# Nanobody substitutions against a bacterial ABM domain-containing protein

The nanobody covered a surface of its target, a bacterial ABM domain-containing protein, where helices met a loop and a strand. Methionine and phenylalanine side chains made this patch hydrophobic, while acidic and polar residues offered partners for salt bridges and hydrogen bonds.

Target sequence: MNEAIEVVIFKAKAGVSDEQLRTAALAVTPILGKMPGFISREFGISENGRYIDVVHWKDLPSAKAAAEKVMDIPKCGEFFGLIDQNQMQFMHFTKVA

Starting nanobody sequence: QVQLQESGGGLVQPGGSLRLSCAASGSTGFIFGAGWYRQAPGKQREPVAISRFFKPPEYAEPVKGRFTISRDNAQNKVYLQMNSLKPEDTAVYYCWLKSGSGKEESWGQGTQVTVSS

A model of the two together, with the target as the first chain:
């Protein structure tokens, strides 16, 4: 199966600082690193304060299984709690090149 | 604490439609999942329509093409549009929400749907 690319683009909730968001996001990486099929994660911010979270997985089933597990992990919930869910896009792609 | 209140149930003839509504109150935080379960007399509670944050909605096989789950994030409401209702759809329908730290599941008290001539 081809590698999967997980992309989340979002804005933080009002009142959440970049440092607070960054700290919470970085706390999630070791947790994802223990999940089957994890390859790498990149986390970025645009000039207008939109964030991008890109995670590479071995395959799409691995990416989706991990997304299912994060629902039950308190540290992941803390990170998601800082996201303005009305301004969030969550997508999975199959790597083709 | 999240509290869920269902409405929109009732008695309807076969082939009819109902729209169930679930209002969530309290501090929800991030909504990981929202959905509807049902329990028919003498059966276990079963999922009907489940919306999770990372994928399209999923439906139980008997309701595919007839039921549609949707959400109004601004009003913290979850809906189940039920079309082409059959007697087999008779059940108590429960709203379900998974939110907060990911360990908080909330259930409504249920609303009766009866499909009968």
């Amino acid at each position: 199966m081809n590698e999967a690319i997980e992309v989340v683009i979002f804005k933080a909730k009002a009142g959440v600082s970049d440092e607070q968001l960054r700290t919470a996001a970085l706390a999630v990486t070791p947790i994802l690193g223990k999940m089957p099929g994890f390859i790498s994660r990149e986390f970025g911010i645009s000039e207008n304060g939109r964030y991008i979270d890109v995670v590479h997985w071995k395959d799409l089933p691995s990416a989706k299984a991990a997304a299912e597990k994060v629902m039950d992990i308190p540290k992941c919930g803390e990170f998601f709690g800082l996201i303005d869910q009305n301004q969030m896009q969550f997508m999975h792609f199959t790597k083709v090149a | 604490q999240v509290q869920l209140q269902e409405s929109g149930g009732g008695l309807v003839q076969p082939g009819g439609s109902l729209r169930l509504s679930c209002a969530a109150s309290g501090s929800t935080g991030f909504i990981f999942g929202a959905g509807w379960y049902r329990q028919a007399p003498g059966k276990q509670r079963e999922p009907v329509a489940i919306s999770r944050f990372f994928k399209p909605p999923e439906y139980a096989e008997p309701v595919k093409g007839r039921f549609t789950i949707s959400r109004d994030n601004a009003q913290n409401k979850v809906y189940l549009q039920m079309n082409s209702l059959k007697p087999e759809d008779t059940a108590v329908y429960y709203c379900w929400l998974k939110s907060g730290s990911g360990k908080e599941e909330s259930w409504g008290q249920g609303t009766q749907v009866t499909v009968s001539s």

All structures and binding effects were computed rather than measured, and may be mistaken.

In the starting model, binder F30 and F32 in CDR1 and F53 and F54 in CDR2 lay over a patch that included target M71, F80, M88 and F90. Binder R52 formed a salt bridge with target E68, and binder K98 in CDR3 formed one with target D72. Numbering runs sequentially along each chain, without an antibody scheme, and residues belong to the binder unless identified as the target's.

## I31L/K55I

When I31L/K55I was introduced into the starting design, predicted binding was greatly weakened. The backbone of I31 had hydrogen-bonded to target Q85, while K55 in CDR2 had only grazed target E68. The candidate could not be placed reliably on the target, so the responsible substitution remained unknown. The starting design was retained.

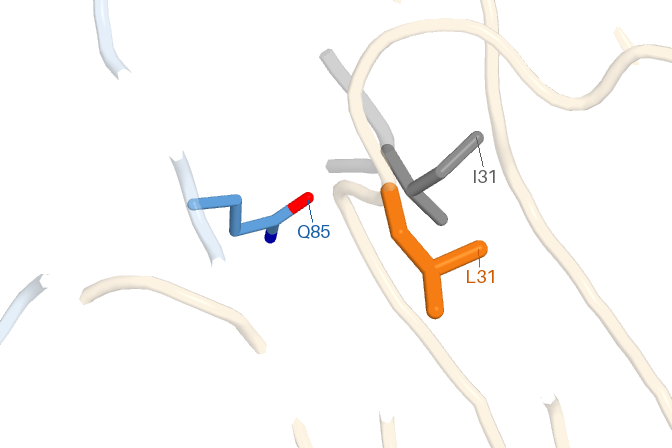
I31L is shown near target Q85, with the old side chain in gray, the new one in orange and the target in blue. Dashes in these pictures mark polar contacts in a single prediction; the text counts only contacts that most of the models share.

## S101W/G102K

For S101W/G102K in CDR3, the model indicated severely impaired binding relative to the starting design. Both original residues had lightly brushed the target around M71 and D72. Larger side chains may have crowded this edge or reshaped the loop, but no dependable complex emerged to confirm either idea. The pair was discarded.

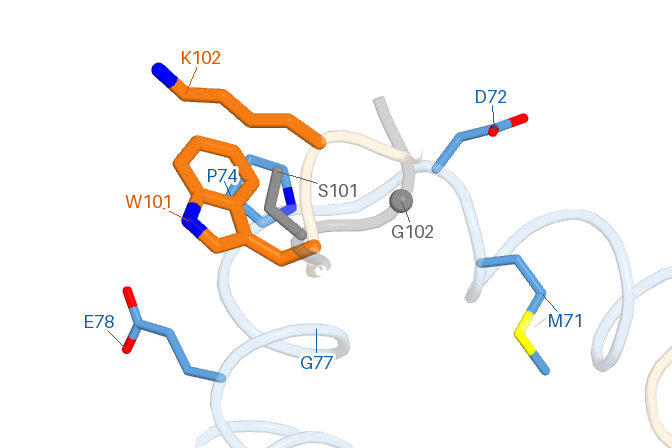
S101W/G102K is shown with target M71, D72, P74, G77 and E78.

## F30H/G102R

In the modelled complex, the F30H/G102R variant bound far less favorably than the starting design and was dropped. F30 had rested against target F80, Q85 and M88, whereas G102 had made little contact. The more polar histidine may have suited that largely hydrophobic site poorly, although the binding position was uncertain and the arginine could also have contributed.

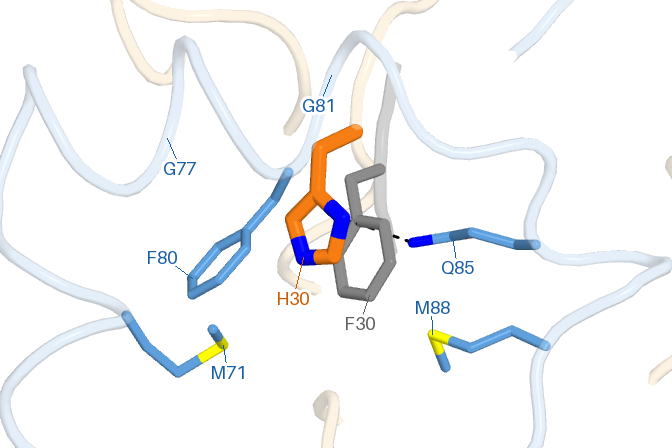
F30H is shown among target residues including F80, Q85 and M88.

## F54Y

Introducing F54Y into the starting design improved predicted binding. F54 had packed against target A67, E68 and F90. Tyrosine, which adds a hydroxyl to the same ring, kept those contacts, reached target K64 and H92, and hydrogen-bonded to target E68. Elsewhere, R52 gained packing against target E68, F53 against target A67, and N73 against target N86. A polar tip on an aromatic ring probably suited this mixed surface between helix and strand. This candidate became the best design so far.

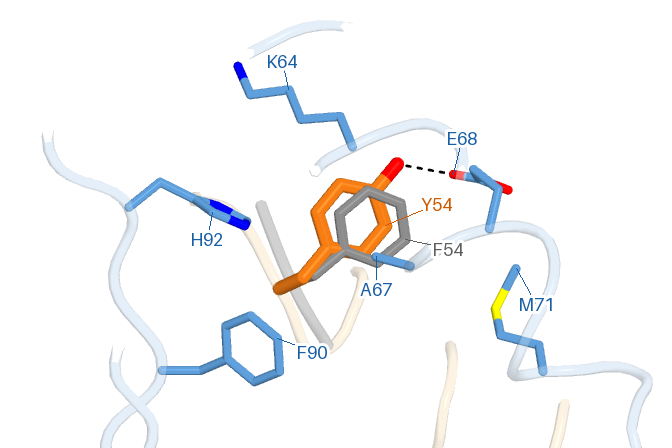
F54Y is shown with target K64, A67, E68, M71, F90 and H92.

## Y54W/G102Y

The prediction for Y54W/G102Y was weaker binding than for the best design so far. W54 still hydrogen-bonded to target E68 and now touched target M71, but lost target K64 and H92, while Y102 found no lasting partner. K55 replaced R52 in the salt bridge to target E68, and F32 left target F80. The larger ring may have shifted the interface, though its effect was not isolated. Neither substitution was kept.

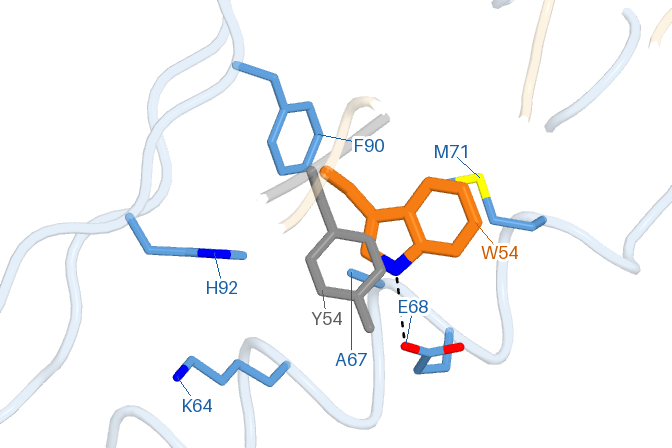
Y54W is shown with target K64, A67, E68, M71, F90 and H92.

## F30Q/Y54W

The F30Q/Y54W variant was computed to bind far less favorably than the best design so far and was rejected. It replaced both the F30 ring beside target F80 and M88 and the tyrosine bonded to target E68, and yielded no trustworthy bound structure. Because the earlier W54 candidate had suffered less, polar glutamine was a plausible additional liability.

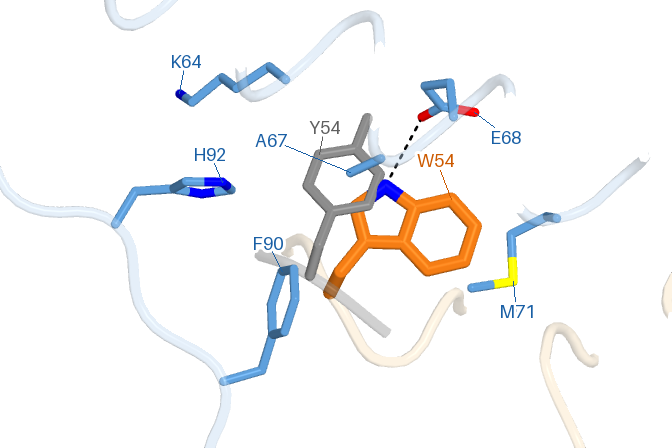
Y54W is shown among target residues including K64, E68 and H92.

## F30W

When F30W alone entered the best design so far, predicted binding weakened. Tryptophan preserved packing against target F80, Q85 and M88 and added target I83. However, F53 lost target A67, Y54 lost target H92, and N73 lost a hydrogen bond to target N86. Accommodating the bulkier ring apparently cost contacts elsewhere, and F30 was retained.

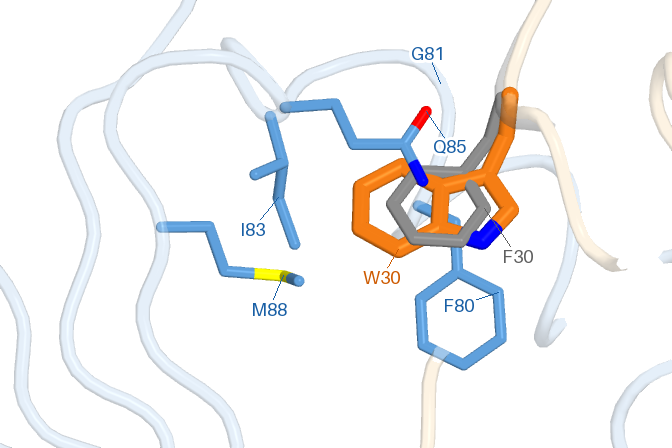
F30W is shown with target F80, G81, I83, Q85 and M88.

## F53I

For F53I, the model gave much poorer binding than for the best design so far. F53 had spanned target A67, M71, F80 and F90, of which isoleucine reached only the last. Neighboring Y54 also lost target K64 and H92, and new packing by F30 and K103 did not compensate. A shorter, branched side chain seemed unable to fill the ring's space, and it was not kept.

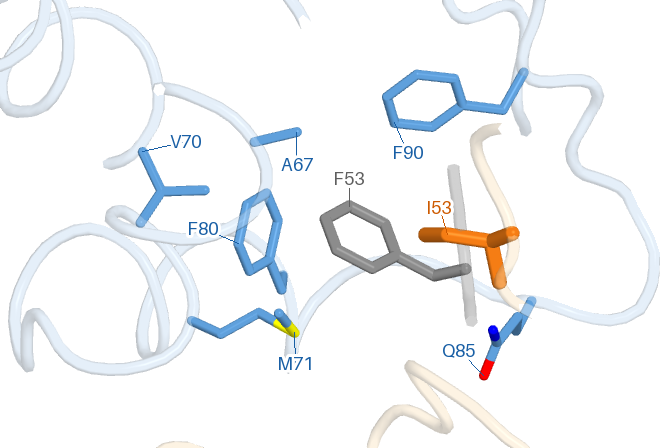
F53I is shown with target A67, V70, M71, F80, Q85 and F90.

## G100L

In the computed complex, the G100L variant bound about as favorably as the best design so far. This CDR3 glycine had lacked a stable contact, and leucine reached G77 on a target helix. The added packing brought no evident benefit, so the substitution was not carried forward.

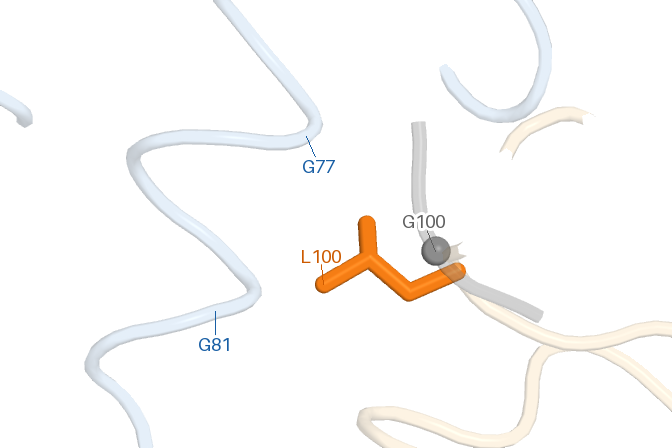
G100L is shown with target G77 and G81.

## Y54V/K103D

Adding Y54V/K103D to the best design so far sharply weakened predicted binding. Valine retained target A67 and F90 but gave up target K64, E68 and H92. In CDR3, K103 had skimmed target D72, and aspartate now placed a like charge beside it. R52 also ceded its salt bridge to K55. Reduced packing and repulsion could both have contributed, and the pair was discarded.

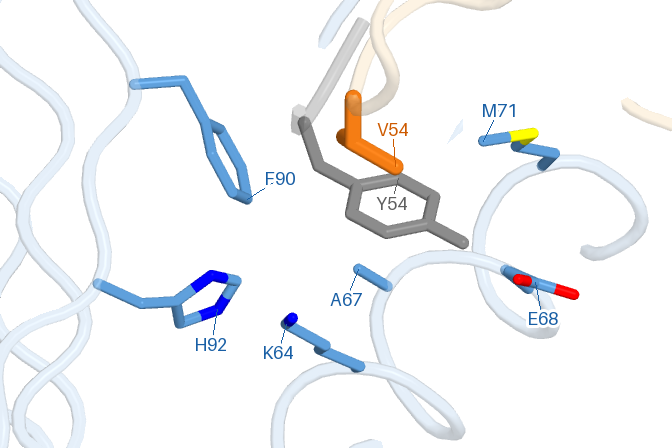
Y54V is shown with target K64, A67, E68, M71, F90 and H92.

## G33A/F53Y

The model indicated improved binding for G33A/F53Y, which replaced the F54Y candidate as the best design so far. Y53 preserved the ring's packing against target A67, M71, F80 and F90 and added a hydrogen bond to the backbone of target A67. In CDR1, A33 just reached target M71, where glycine had made no lasting contact. F32 gained target G77, while N73 stopped packing against target N86. The new hydrogen bond offered a plausible explanation, but neither substitution was tested alone.

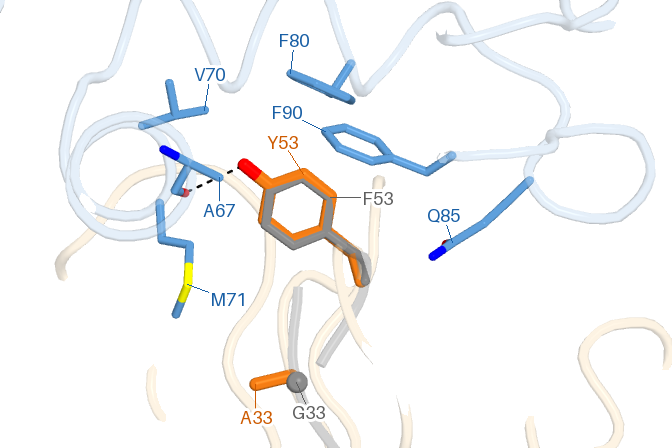
G33A/F53Y is shown with target A67, V70, M71, F80, Q85 and F90.

## P56S

The P56S variant was predicted to bind about as well as the best design so far. Neither proline nor serine at this CDR2 position engaged the target consistently, which fitted the neutral result. Proline was retained.

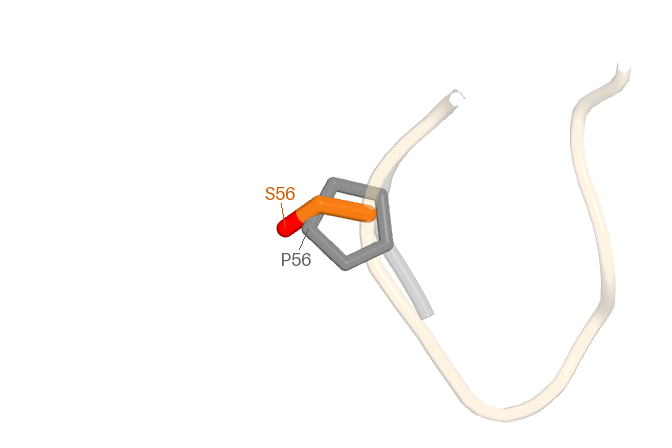
P56S is shown with no target residue near enough to draw.

## F32L/Y53F

When F32L/Y53F was introduced into the best design so far, modelled binding fell steeply. F32 had covered target V70, M71, G77 and F80, whereas leucine held only target M71. Reverting Y53 removed its hydrogen bond and packing with target A67, and R52 lost its salt bridge. New backbone hydrogen bonds involving Y54 and N73 did not offset these losses. The contacts suggested that position 32 needed a broad ring, although the reversion confounded that reading. Both substitutions were dropped.

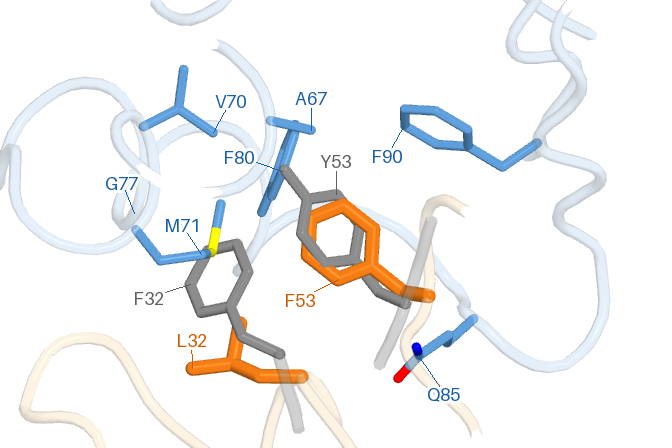
F32L/Y53F is shown among target residues including A67, V70, M71, G77 and F80.

## G100S/G102A

The computed result for G100S/G102A was stronger binding, and this candidate succeeded G33A/F53Y/F54Y as the best design so far, keeping those substitutions. Serine turned a glancing approach to target G77 into packing, while A102 lost glycine's faint contact with target M71 and D72. Replacing glycines with small side chains may have steadied CDR3. Contact with target G77 alone seemed insufficient, since leucine had made it without benefit.

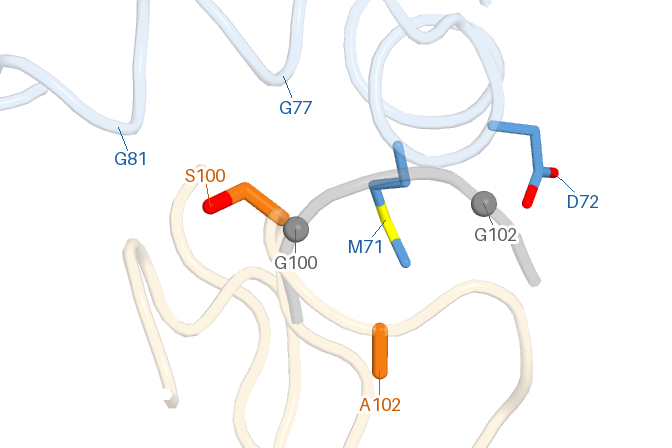
G100S/G102A is shown with target M71, D72, G77 and G81.

## K55D/E105P

In the modelled complex, the K55D/E105P variant bound less favorably than the best design so far and was set aside. Neither original residue had held a persistent target contact. D55 formed a backbone-to-backbone hydrogen bond with target F90, P105 remained unengaged, and F32 lost target V70. These contacts did not clearly explain the decline.

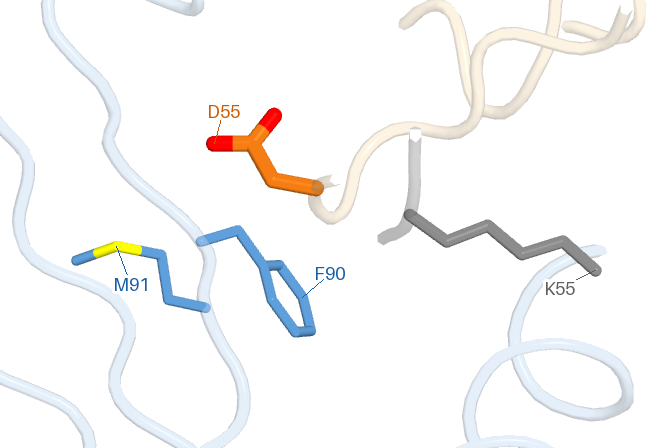
K55D is shown with target F90 and M91.

## F30N/K98Y

Introducing F30N/K98Y into the best design so far greatly weakened predicted binding. F30 had packed against target F80, I83, Q85 and M88, while K98 had lain against target M71 and paired with target D72. Losing a hydrophobic anchor and a complementary charge together was a likely cause, but the candidate's placement was too uncertain to tell. It was discarded.

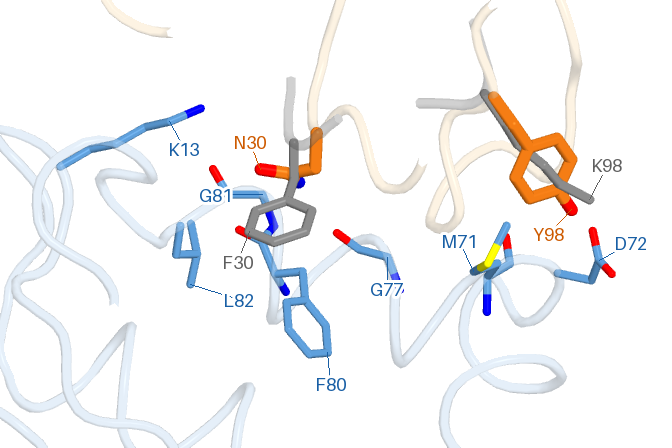
F30N/K98Y is overlaid on the earlier design's pose, among target residues including M71, D72 and F80.

## K98D/S100Y

For K98D/S100Y, the model indicated far poorer binding than for the best design so far. Aspartate lost the salt bridge to target D72 and scarcely reached target M71. Y100 maintained serine's contact with target G77, but F32 lost target V70 and G77. Charge reversal near an acidic residue probably hurt, and tyrosine's bulk may have displaced F32. Neither substitution was kept.

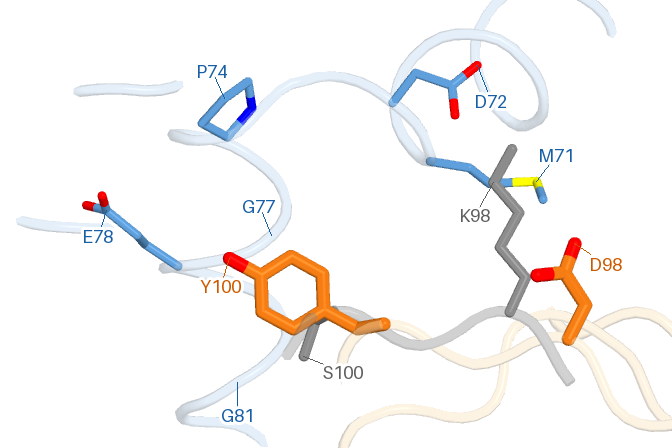
K98D/S100Y is shown with target M71, D72, P74, G77, E78 and G81.

## T28V/S101N

The T28V/S101N variant was expected to bind about as favorably as the best design so far. Position 28 in CDR1 and position 101 in CDR3 lacked stable target contacts both before and after substitution, and the pair was not adopted.

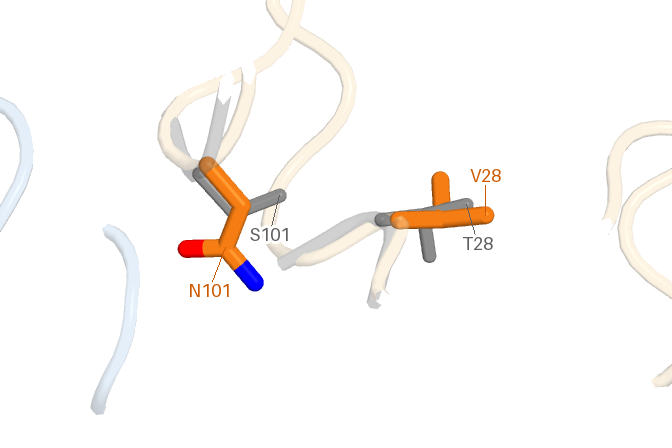
T28V/S101N is shown with no target residue within drawing distance.

## G33A/F53Y/F54Y/G100S/G102A

The best design overall carried G33A/F53Y/F54Y/G100S/G102A. It was predicted to bind far more favorably than the starting nanobody, and its interface was modelled with confidence.

Final nanobody sequence: QVQLQESGGGLVQPGGSLRLSCAASGSTGFIFAAGWYRQAPGKQREPVAISRYYKPPEYAEPVKGRFTISRDNAQNKVYLQMNSLKPEDTAVYYCWLKSSSAKEESWGQGTQVTVSS

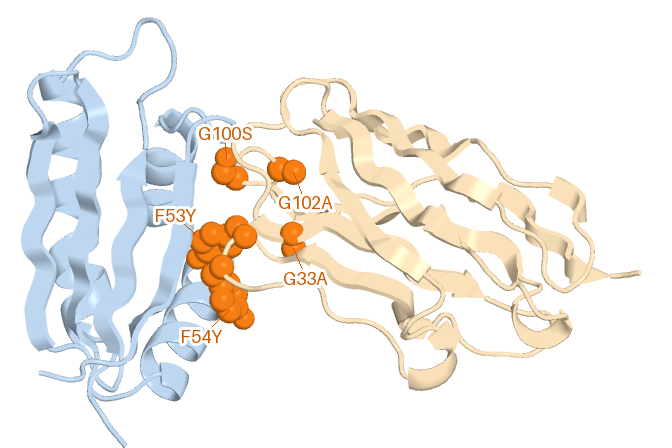
The whole final complex is shown with the target in pale blue, the binder in pale orange and the side chains that differ from the start as orange spheres.

The predictions favored aromatic residues at binder positions 30, 32, 53 and 54, covering target M71, F80, M88 and F90. Phenylalanine fared best at 30 and 32. Tyrosine was favored at 53 and 54, where it kept ring packing and added hydrogen bonds to the target's A67 backbone and E68, respectively. Beside these rings, positively charged R52 and K98 complemented target E68 and D72, and the I31 backbone bonded to target Q85. Small residues were favored at 33, 100 and 102, although those gains came only from paired substitutions.

The predictions argued against tryptophan at 30 and isoleucine at 53. With less certainty, because the substitutions came in pairs, they also disfavored polar residues at 30, leucine at 32, valine or tryptophan at 54, large residues at 102, and acidic residues near target D72. Overall, they favored modest additions that preserved the existing aromatic packing and salt bridges.